Client: The target is a DUF3037 domain-containing protein: MRDVYEYAVIRVVPRVERGELINAGVVLYCQPRDYLCARVELDETRLHALDAHADVDGVRHALGAYELSCTTDAGPLGGEPLGSRFRWLTAPRSTIVQTGPVHAGLTADPGAELERLVARLVRSL

The starting nanobody is: EVQLVESGGGVVQPGGSLRLSCAASGFTVSEYGLYWYRQAAGIERELIAYINTKGKTYYVDSVKGRFTISRDNSENTMYLQMNSLRAEDTGLYYCARLESDDDSDSVLLDEKLHWGQGTLVTVSS

Structure prediction before any mutation:
Amino acid sequence: MRDVYEYAVIRVVPRVERGELINAGVVLYCQPRDYLCARVELDETRLHALDAHADVDGVRHALGAYELSCTTDAGPLGGEPLGSRFRWLTAPRSTIVQTGPVHAGLTADPGAELERLVARLVRSL
Amino acid sequence: EVQLVESGGGVVQPGGSLRLSCAASGFTVSEYGLYWYRQAAGIERELIAYINTKGKTYYVDSVKGRFTISRDNSENTMYLQMNSLRAEDTGLYYCARLESDDDSDSVLLDEKLHWGQGTLVTVSS
């Protein structure tokens, strides 16, 4: 019942030259279940703690592009298979919004796992 | 004591082939999920292939069609046949076994694997 999935944390690096970051989302791909989805949640207080002059609207727009790239046929990834989208979204980059490394797990429910990872890895509790 | 020992790594030209072996002791290979990971310099380990207790296989997209995971129960050994090797396949290759599992719907593999020591594969002209 459990299938292999891959995920990466979506991070915000407001000043790339400093290398300081916050976690702001998760993208998850489960090939056996044809599932690709991202969930983003930006904590503006933590962002401003790293860079008081951060362009919050620009960051939110870039984060939203991860969610849209998983589900929409519009945009630069429109028409691509889900695996190709995941590889593009998780490719190493030196941009303000980028992912961390790809990790793997087993899940019986990739949607529930995505929410669990966001709660565990993104939210401050 | 559970032990996994990888062998078969070496230097090979692009387009070449290698077969890695993972000799197991302290457990029976047919009774556990078995995994191959690789680690390039400066990067965390990444999953590349998986075989479950029923012989179902999984491959990440970057190796699918080029790599084949298998096991030989009479030799208590898992294999990774690697064909059409590319420079980006260079790295330290680990075999791993899933720890005894519970009824959890989800498992993060990085936290639940017994690891071997690794064998180095270098693909270069």

Consultant: Every structure and binding effect discussed here is inferred by computation rather than observed.

Client: Numbering sequentially along each chain, the binder's CDR3 residue S106 hydrogen-bonds to target T107 and E113 and rests against T107. Rate S106M as positive, negative, or null for affinity.

Consultant: Negative, most likely, with a large predicted loss. No reliable binding pose emerges. Methionine gives up the hydroxyl and adds length, which probably suits this polar spot badly. The starting design remains the current lead.

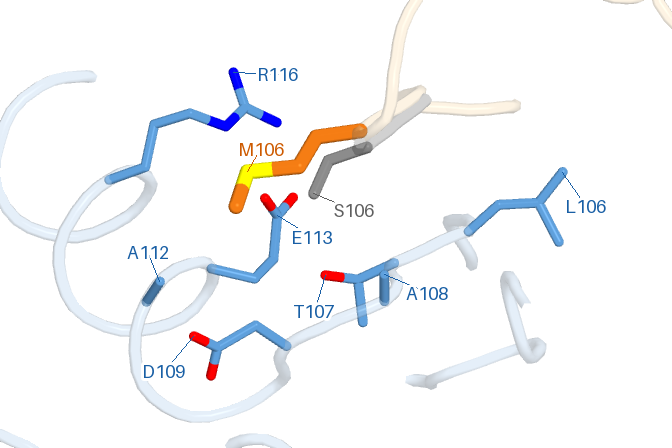
S106M near target T107 and E113, with the old side chain gray, the new one orange and target residues blue. Throughout, dashed lines are the polar contacts of just the one model drawn; the text goes by what most predictions agree on, which may be fewer bonds.

Client: CDR3's L109 shares a backbone hydrogen bond with target A104 and lies against A104, G105 and L106. How does L109N look for binding?

Consultant: Poor; predicted binding deteriorates sharply, and the variant cannot be placed with confidence. Asparagine could still make the backbone bond, so the likely problem is a polar amide replacing hydrophobic packing.

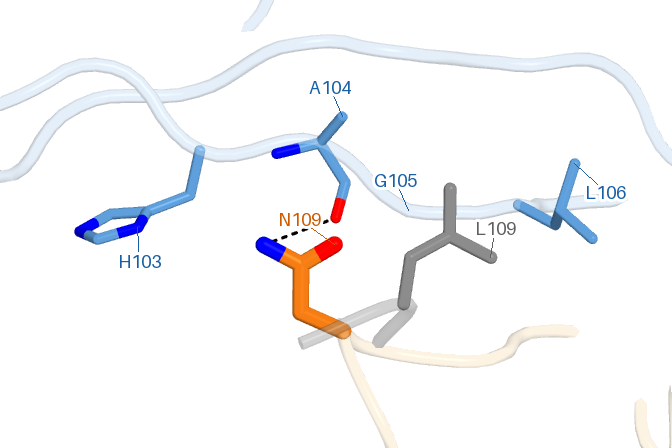
L109N beside target A104, G105 and L106.

Client: CDR1's Y35 only grazes target L106. In CDR3, D105 touches target A108 and bonds to its backbone, while D110 hydrogen-bonds to target H103. Quick sanity check on Y35N, D105L and D110L together: gain, loss, or wash?

Consultant: A large predicted loss, with no trustworthy pose. Replacing two interface aspartates with leucines may remove polar support from the loop, but I cannot separate the three mutations.

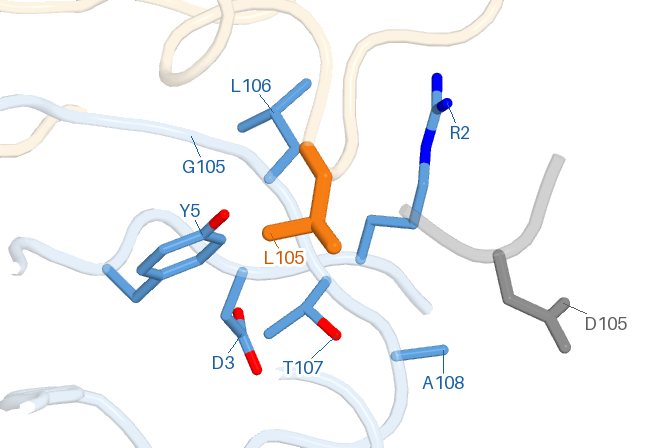
D105L laid onto the earlier pose, near target R2, T107 and A108.

Client: CDR2's Y58 contacts target V4, Q31 and P32 and hydrogen-bonds to E6. Claim: the Y58W variant is a better binder than the current lead. Agree or disagree?

Consultant: Agree, it is predicted to bind better and becomes the current lead. W58 gives up the hydrogen bond and the Q31 contact but lies against target V4, E6 and P32, while binder V107 gains contact with target L106. The broader ring probably covers this patch well enough to outweigh the lost bond.

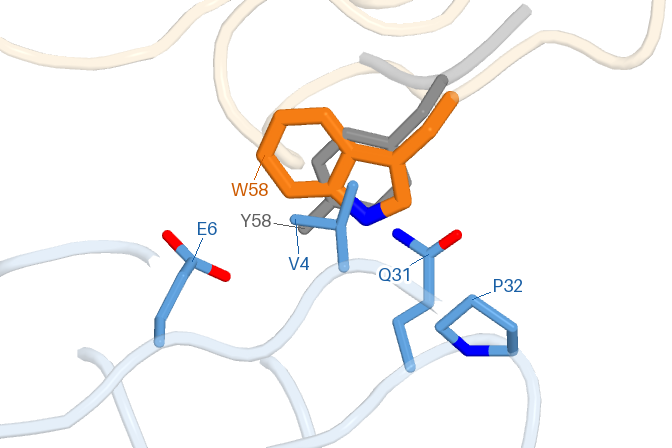
Y58W among target V4, E6, Q31 and P32.

Client: Binder S106 still bonds to target T107 and E113, and binder L109 lies along target A104 through L106. Would S106H with L109F help or hurt the interaction?

Consultant: Hurt, and badly, according to the prediction, which finds no convincing pose. The rings may crowd the close approach of CDR3 to the target strand, although either mutation could be responsible.

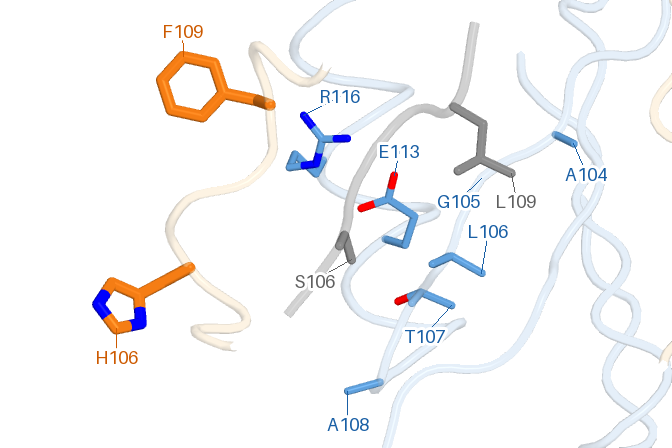
S106H and L109F laid onto the earlier pose, near target A104, G105, T107 and E113.

Client: In CDR3, D103 has no persistent target contact, while L108 touches target Y7 and L117. Tell me whether D103E with L108R binds better or worse than the current lead.

Consultant: Better, by prediction, so both are carried forward. E103 also lacks a steady contact. R108 keeps the packing against Y7 and L117, despite sitting near the like charge of target R120, and binder S106 now also presses against target E113. Arginine's long hydrocarbon stem may stand in for leucine, but neither mutation can be credited alone.

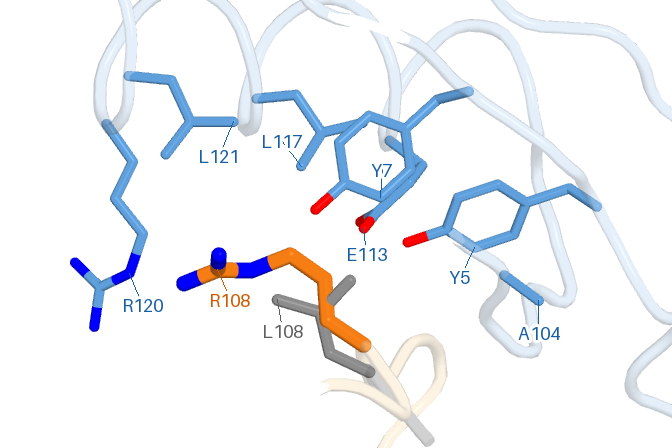
L108R near target Y7, L117 and R120.

Client: CDR1's E31 makes no lasting contact with the target. Is E31D positive, negative, or null for affinity?

Consultant: Null, most likely; predicted binding is about the same. D31 makes no lasting contact either, so shortening the side chain while keeping its charge presumably matters little. The current lead stays.

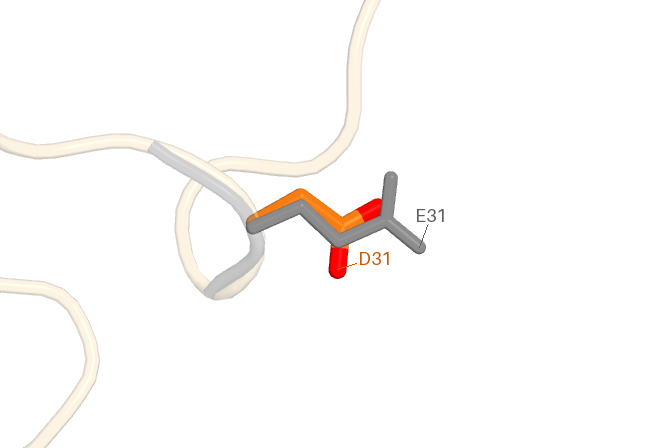
E31D, with no target residue close enough to draw.

Client: Like E31, CDR3's E99 and S100 have no stable hold on the target. How does E31D combined with E99R and S100E look for binding?

Consultant: Promising: predicted binding improves, and all three enter the current lead. None of the new residues steadily touches the target, so contacts do not explain the gain. Since E31D alone was neutral, an effect of the other two on CDR3's shape is plausible, but unproven.

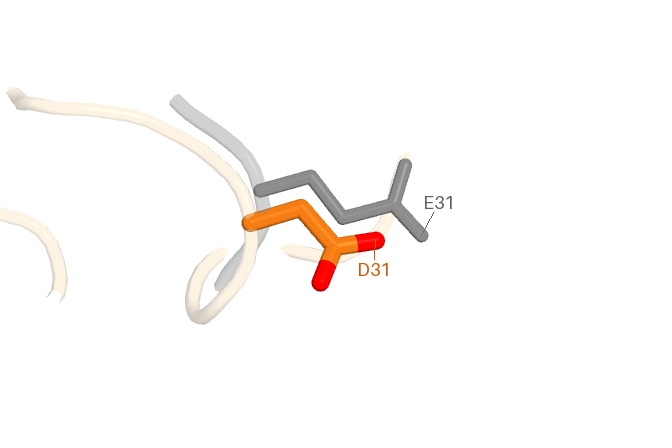
E31D in the triple variant, with no target residue within drawing range.

Client: CDR2's Y59 and CDR3's D102 make backbone hydrogen bonds with target Q31 and R2, respectively. Binder L109 bonds to target A104 and covers A104 and G105. Quick check on Y59K, D102N and L109I: gain, loss, or wash?

Consultant: Loss, and predicted to be large. K59 and I109 preserve their predecessors' contacts, while N102 lets go of R2. Binder D101 gains a salt bridge to R2, and binder R108 is no longer near target R116. Those last changes look favorable, so the contacts explain the size of this loss poorly and single out no mutation.

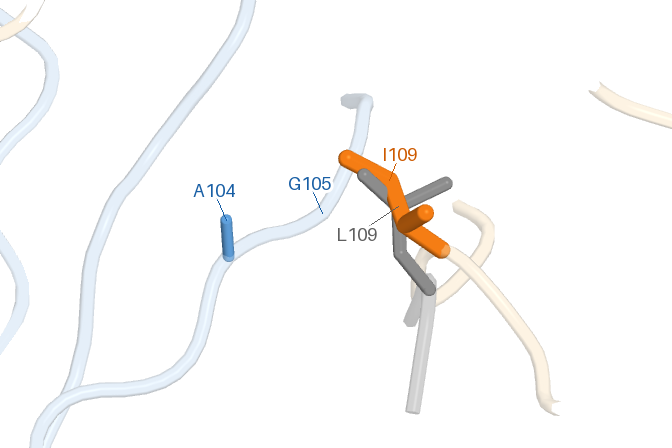
L109I beside target A104 and G105.

Client: Take binder L109 alone, with its backbone bond and packing at target A104 and G105. Claim: L109G binds better than the current lead. Agree or disagree?

Consultant: Disagree; it is expected to bind far worse, and no dependable pose appears. Glycine removes the packing side chain and makes the backbone more flexible, probably undermining the pairing with A104.

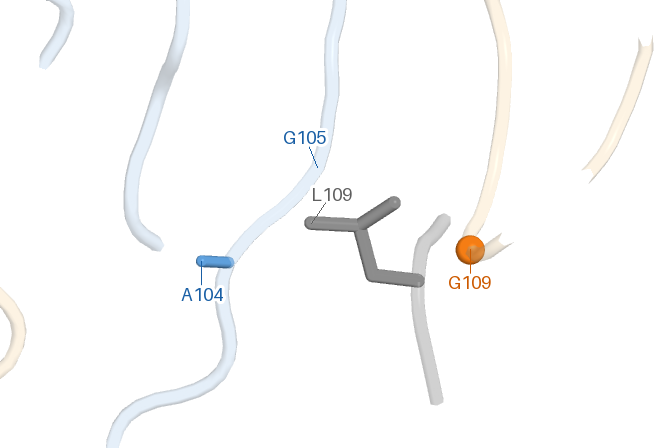
L109G beside target A104 and G105.

Client: Binder Y59 has its backbone bond to target Q31, and CDR3's V107 both touches target L106 and pairs with its backbone. Would Y59R with V107L help or hurt?

Consultant: Hurt; modelled binding is worse, and the pose shifts. R59 keeps its bond, but L107 leaves the strand for target helix residues L117, R120 and L121. Binder D102 and S104 lose their bonds to target R2, binder D105 switches from target A108 to R120, and binder R108 gains contact with target H103. Valine's preference for extended strands may help keep CDR3 aligned, though Y59R could also contribute.

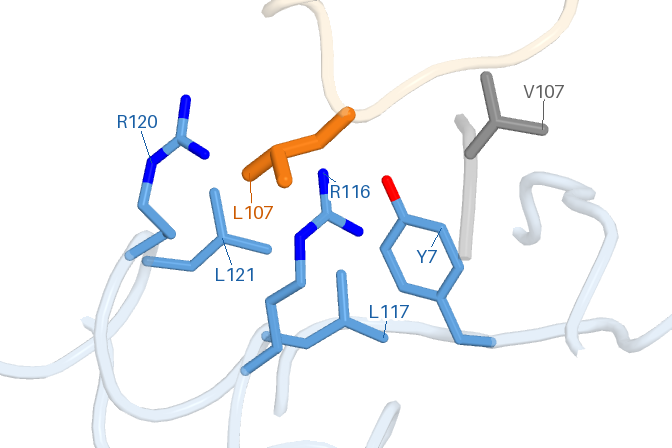
V107L near target L117, R120 and L121, with the old binder laid onto the new pose.

Client: Binder Y35 brushes target L106, D102 bonds to target R2, and L109 sits on target A104 and G105. Tell me whether Y35V, D102G and L109G together leave binding better or worse.

Consultant: Far worse, as predicted here, with no credible pose. L109G was already very damaging alone and could account for this; the other two mutations do not rescue it.

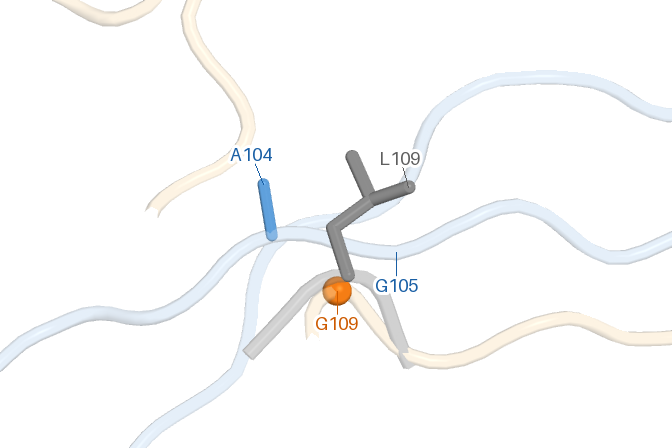
L109G in the triple variant, beside target A104 and G105.

Client: Binder D105 pairs backbone to backbone with target A108. Rate D105K as positive, negative, or null.

Consultant: Strongly negative is the prediction. The pose moves, K105 makes a backbone bond to target R120, and binder V107 meets target L117. Binder D102 and S104 lose their bonds to target R2, as does S106 to target T107. Reversing the charge near several target arginines may disturb the loop, even though the original bond used only backbone atoms.

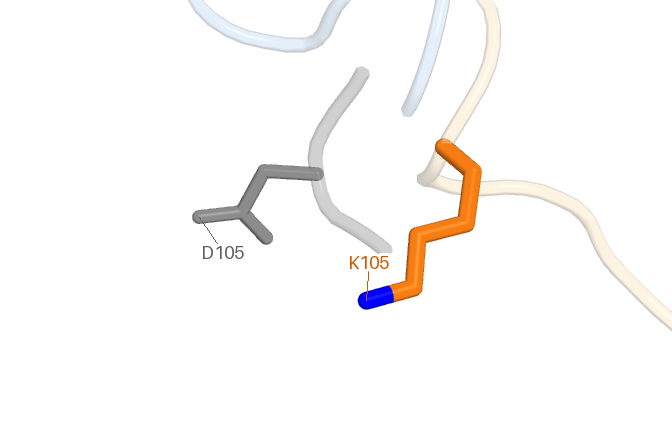
D105K, with the old binder laid onto the new pose and no target residue close enough to draw.

Client: Binder W58 rests on target V4, E6 and P32. How does the reversion W58Y look for binding?

Consultant: Poor; computed binding deteriorates. Tyrosine recovers the E6 hydrogen bond and the Q31 contact, and target R116 gains a bond from binder S106 while ceasing to neighbor binder R108. Tryptophan has now come out ahead in two backgrounds, suggesting that ring area matters more here than the hydroxyl.

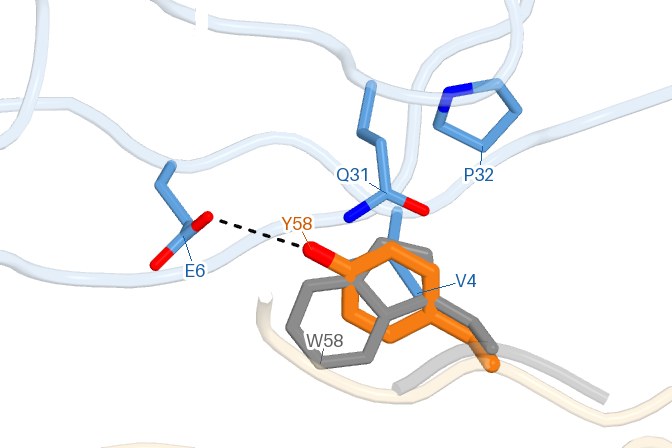
W58Y among target V4, E6, Q31 and P32.

Client: CDR3's S104 makes a backbone hydrogen bond with target R2. Sanity check on S104W: gain, loss, or wash?

Consultant: A heavy predicted loss. W104 leans against R2, but the binder shifts: D105 loses its backbone bond with target A108, and S106 loses both its bond and its packing with target T107. Accommodating the bulky ring probably pulls the neighboring residues out of position.

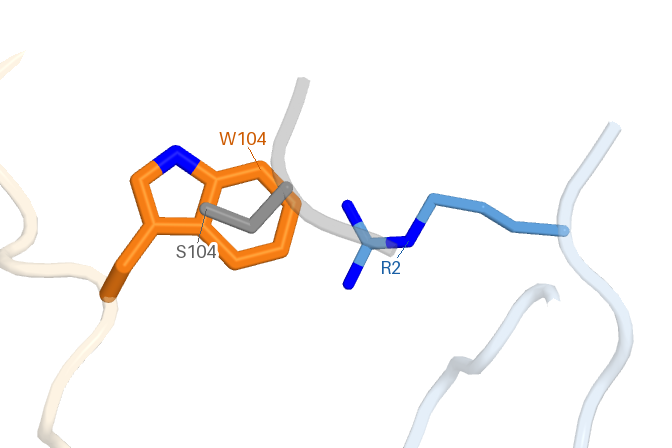
S104W beside target R2, with the old binder laid onto the new pose.

Client: Binder D110 now hydrogen-bonds to target Y7 and H103 and nestles against H103. Claim: D110H binds better than the current lead. Agree or disagree?

Consultant: Disagree; predicted binding is much worse, with no reliable placement. A compact carboxylate can accept hydrogen bonds from both partners, an arrangement that the larger, mostly neutral histidine probably cannot reproduce.

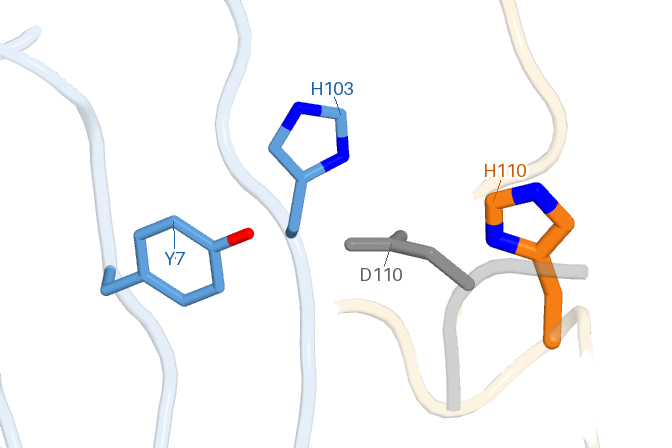
D110H beside target Y7 and H103.

Client: Binder R108 lies against target Y7 and L117, close to the like charges of target R116 and R120. Would R108D help or hurt?

Consultant: Hurt, by a wide predicted margin. D108 forms a salt bridge with R120 and a hydrogen bond to Y7, but the packing against Y7 and L117 disappears. Binder K56 also loses its packing with target M1, and binder V107 with target L106. Covering this hydrophobic patch seems to matter more than complementing the nearby charge.

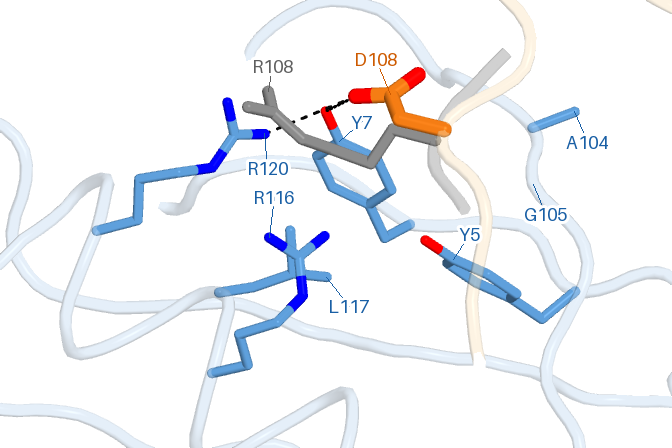
R108D near target Y7, R116, L117 and R120.

Client: Which design comes out best overall?

Consultant: The one carrying E31D, Y58W, E99R, S100E, D103E and L108R. It is predicted to bind far better than the start, with a confidently modelled interface.

Its sequence is: EVQLVESGGGVVQPGGSLRLSCAASGFTVSDYGLYWYRQAAGIERELIAYINTKGKTWYVDSVKGRFTISRDNSENTMYLQMNSLRAEDTGLYYCARLREDDESDSVRLDEKLHWGQGTLVTVSS

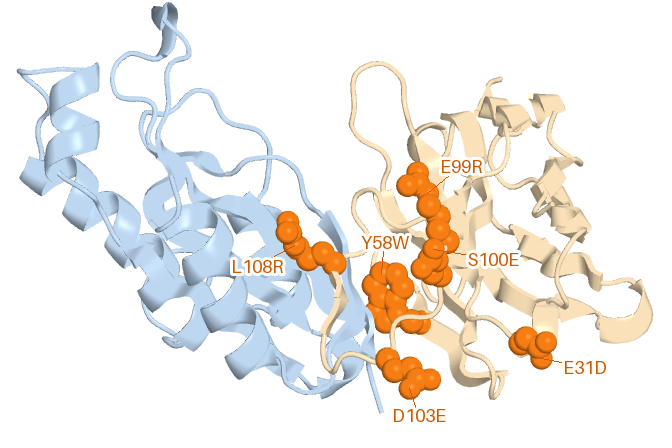
The whole final complex, with the target pale blue, the binder pale orange and side chains that differ from the start as orange spheres.

Client: What does this target want from a binder?

Consultant: The predictions favor a CDR3 running alongside the target strand, with binder D105, V107 and L109 pairing with the backbones of target A108, L106 and A104. On the binder, they favor small serines at 104 and 106, aspartates at 105 and 110, leucine at 109 and, less certainly, valine at 107. Position 108 appears to need a side chain long enough to cover target Y7 and L117, as leucine and arginine do.

Outside CDR3, they favor tryptophan at binder position 58, against target V4, E6 and P32. Binder Y50 and framework E44 and L47 add packing, and Y59, D61 and K64 bond to target Q31, though no variant isolates their contributions.

They argue against bulk at binder 104 or 106, lysine at 105, aspartate at 108, glycine or asparagine at 109, and histidine at 110. A new salt bridge or contact is not expected to pay off if it costs CDR3 its packing or its alignment with the strand.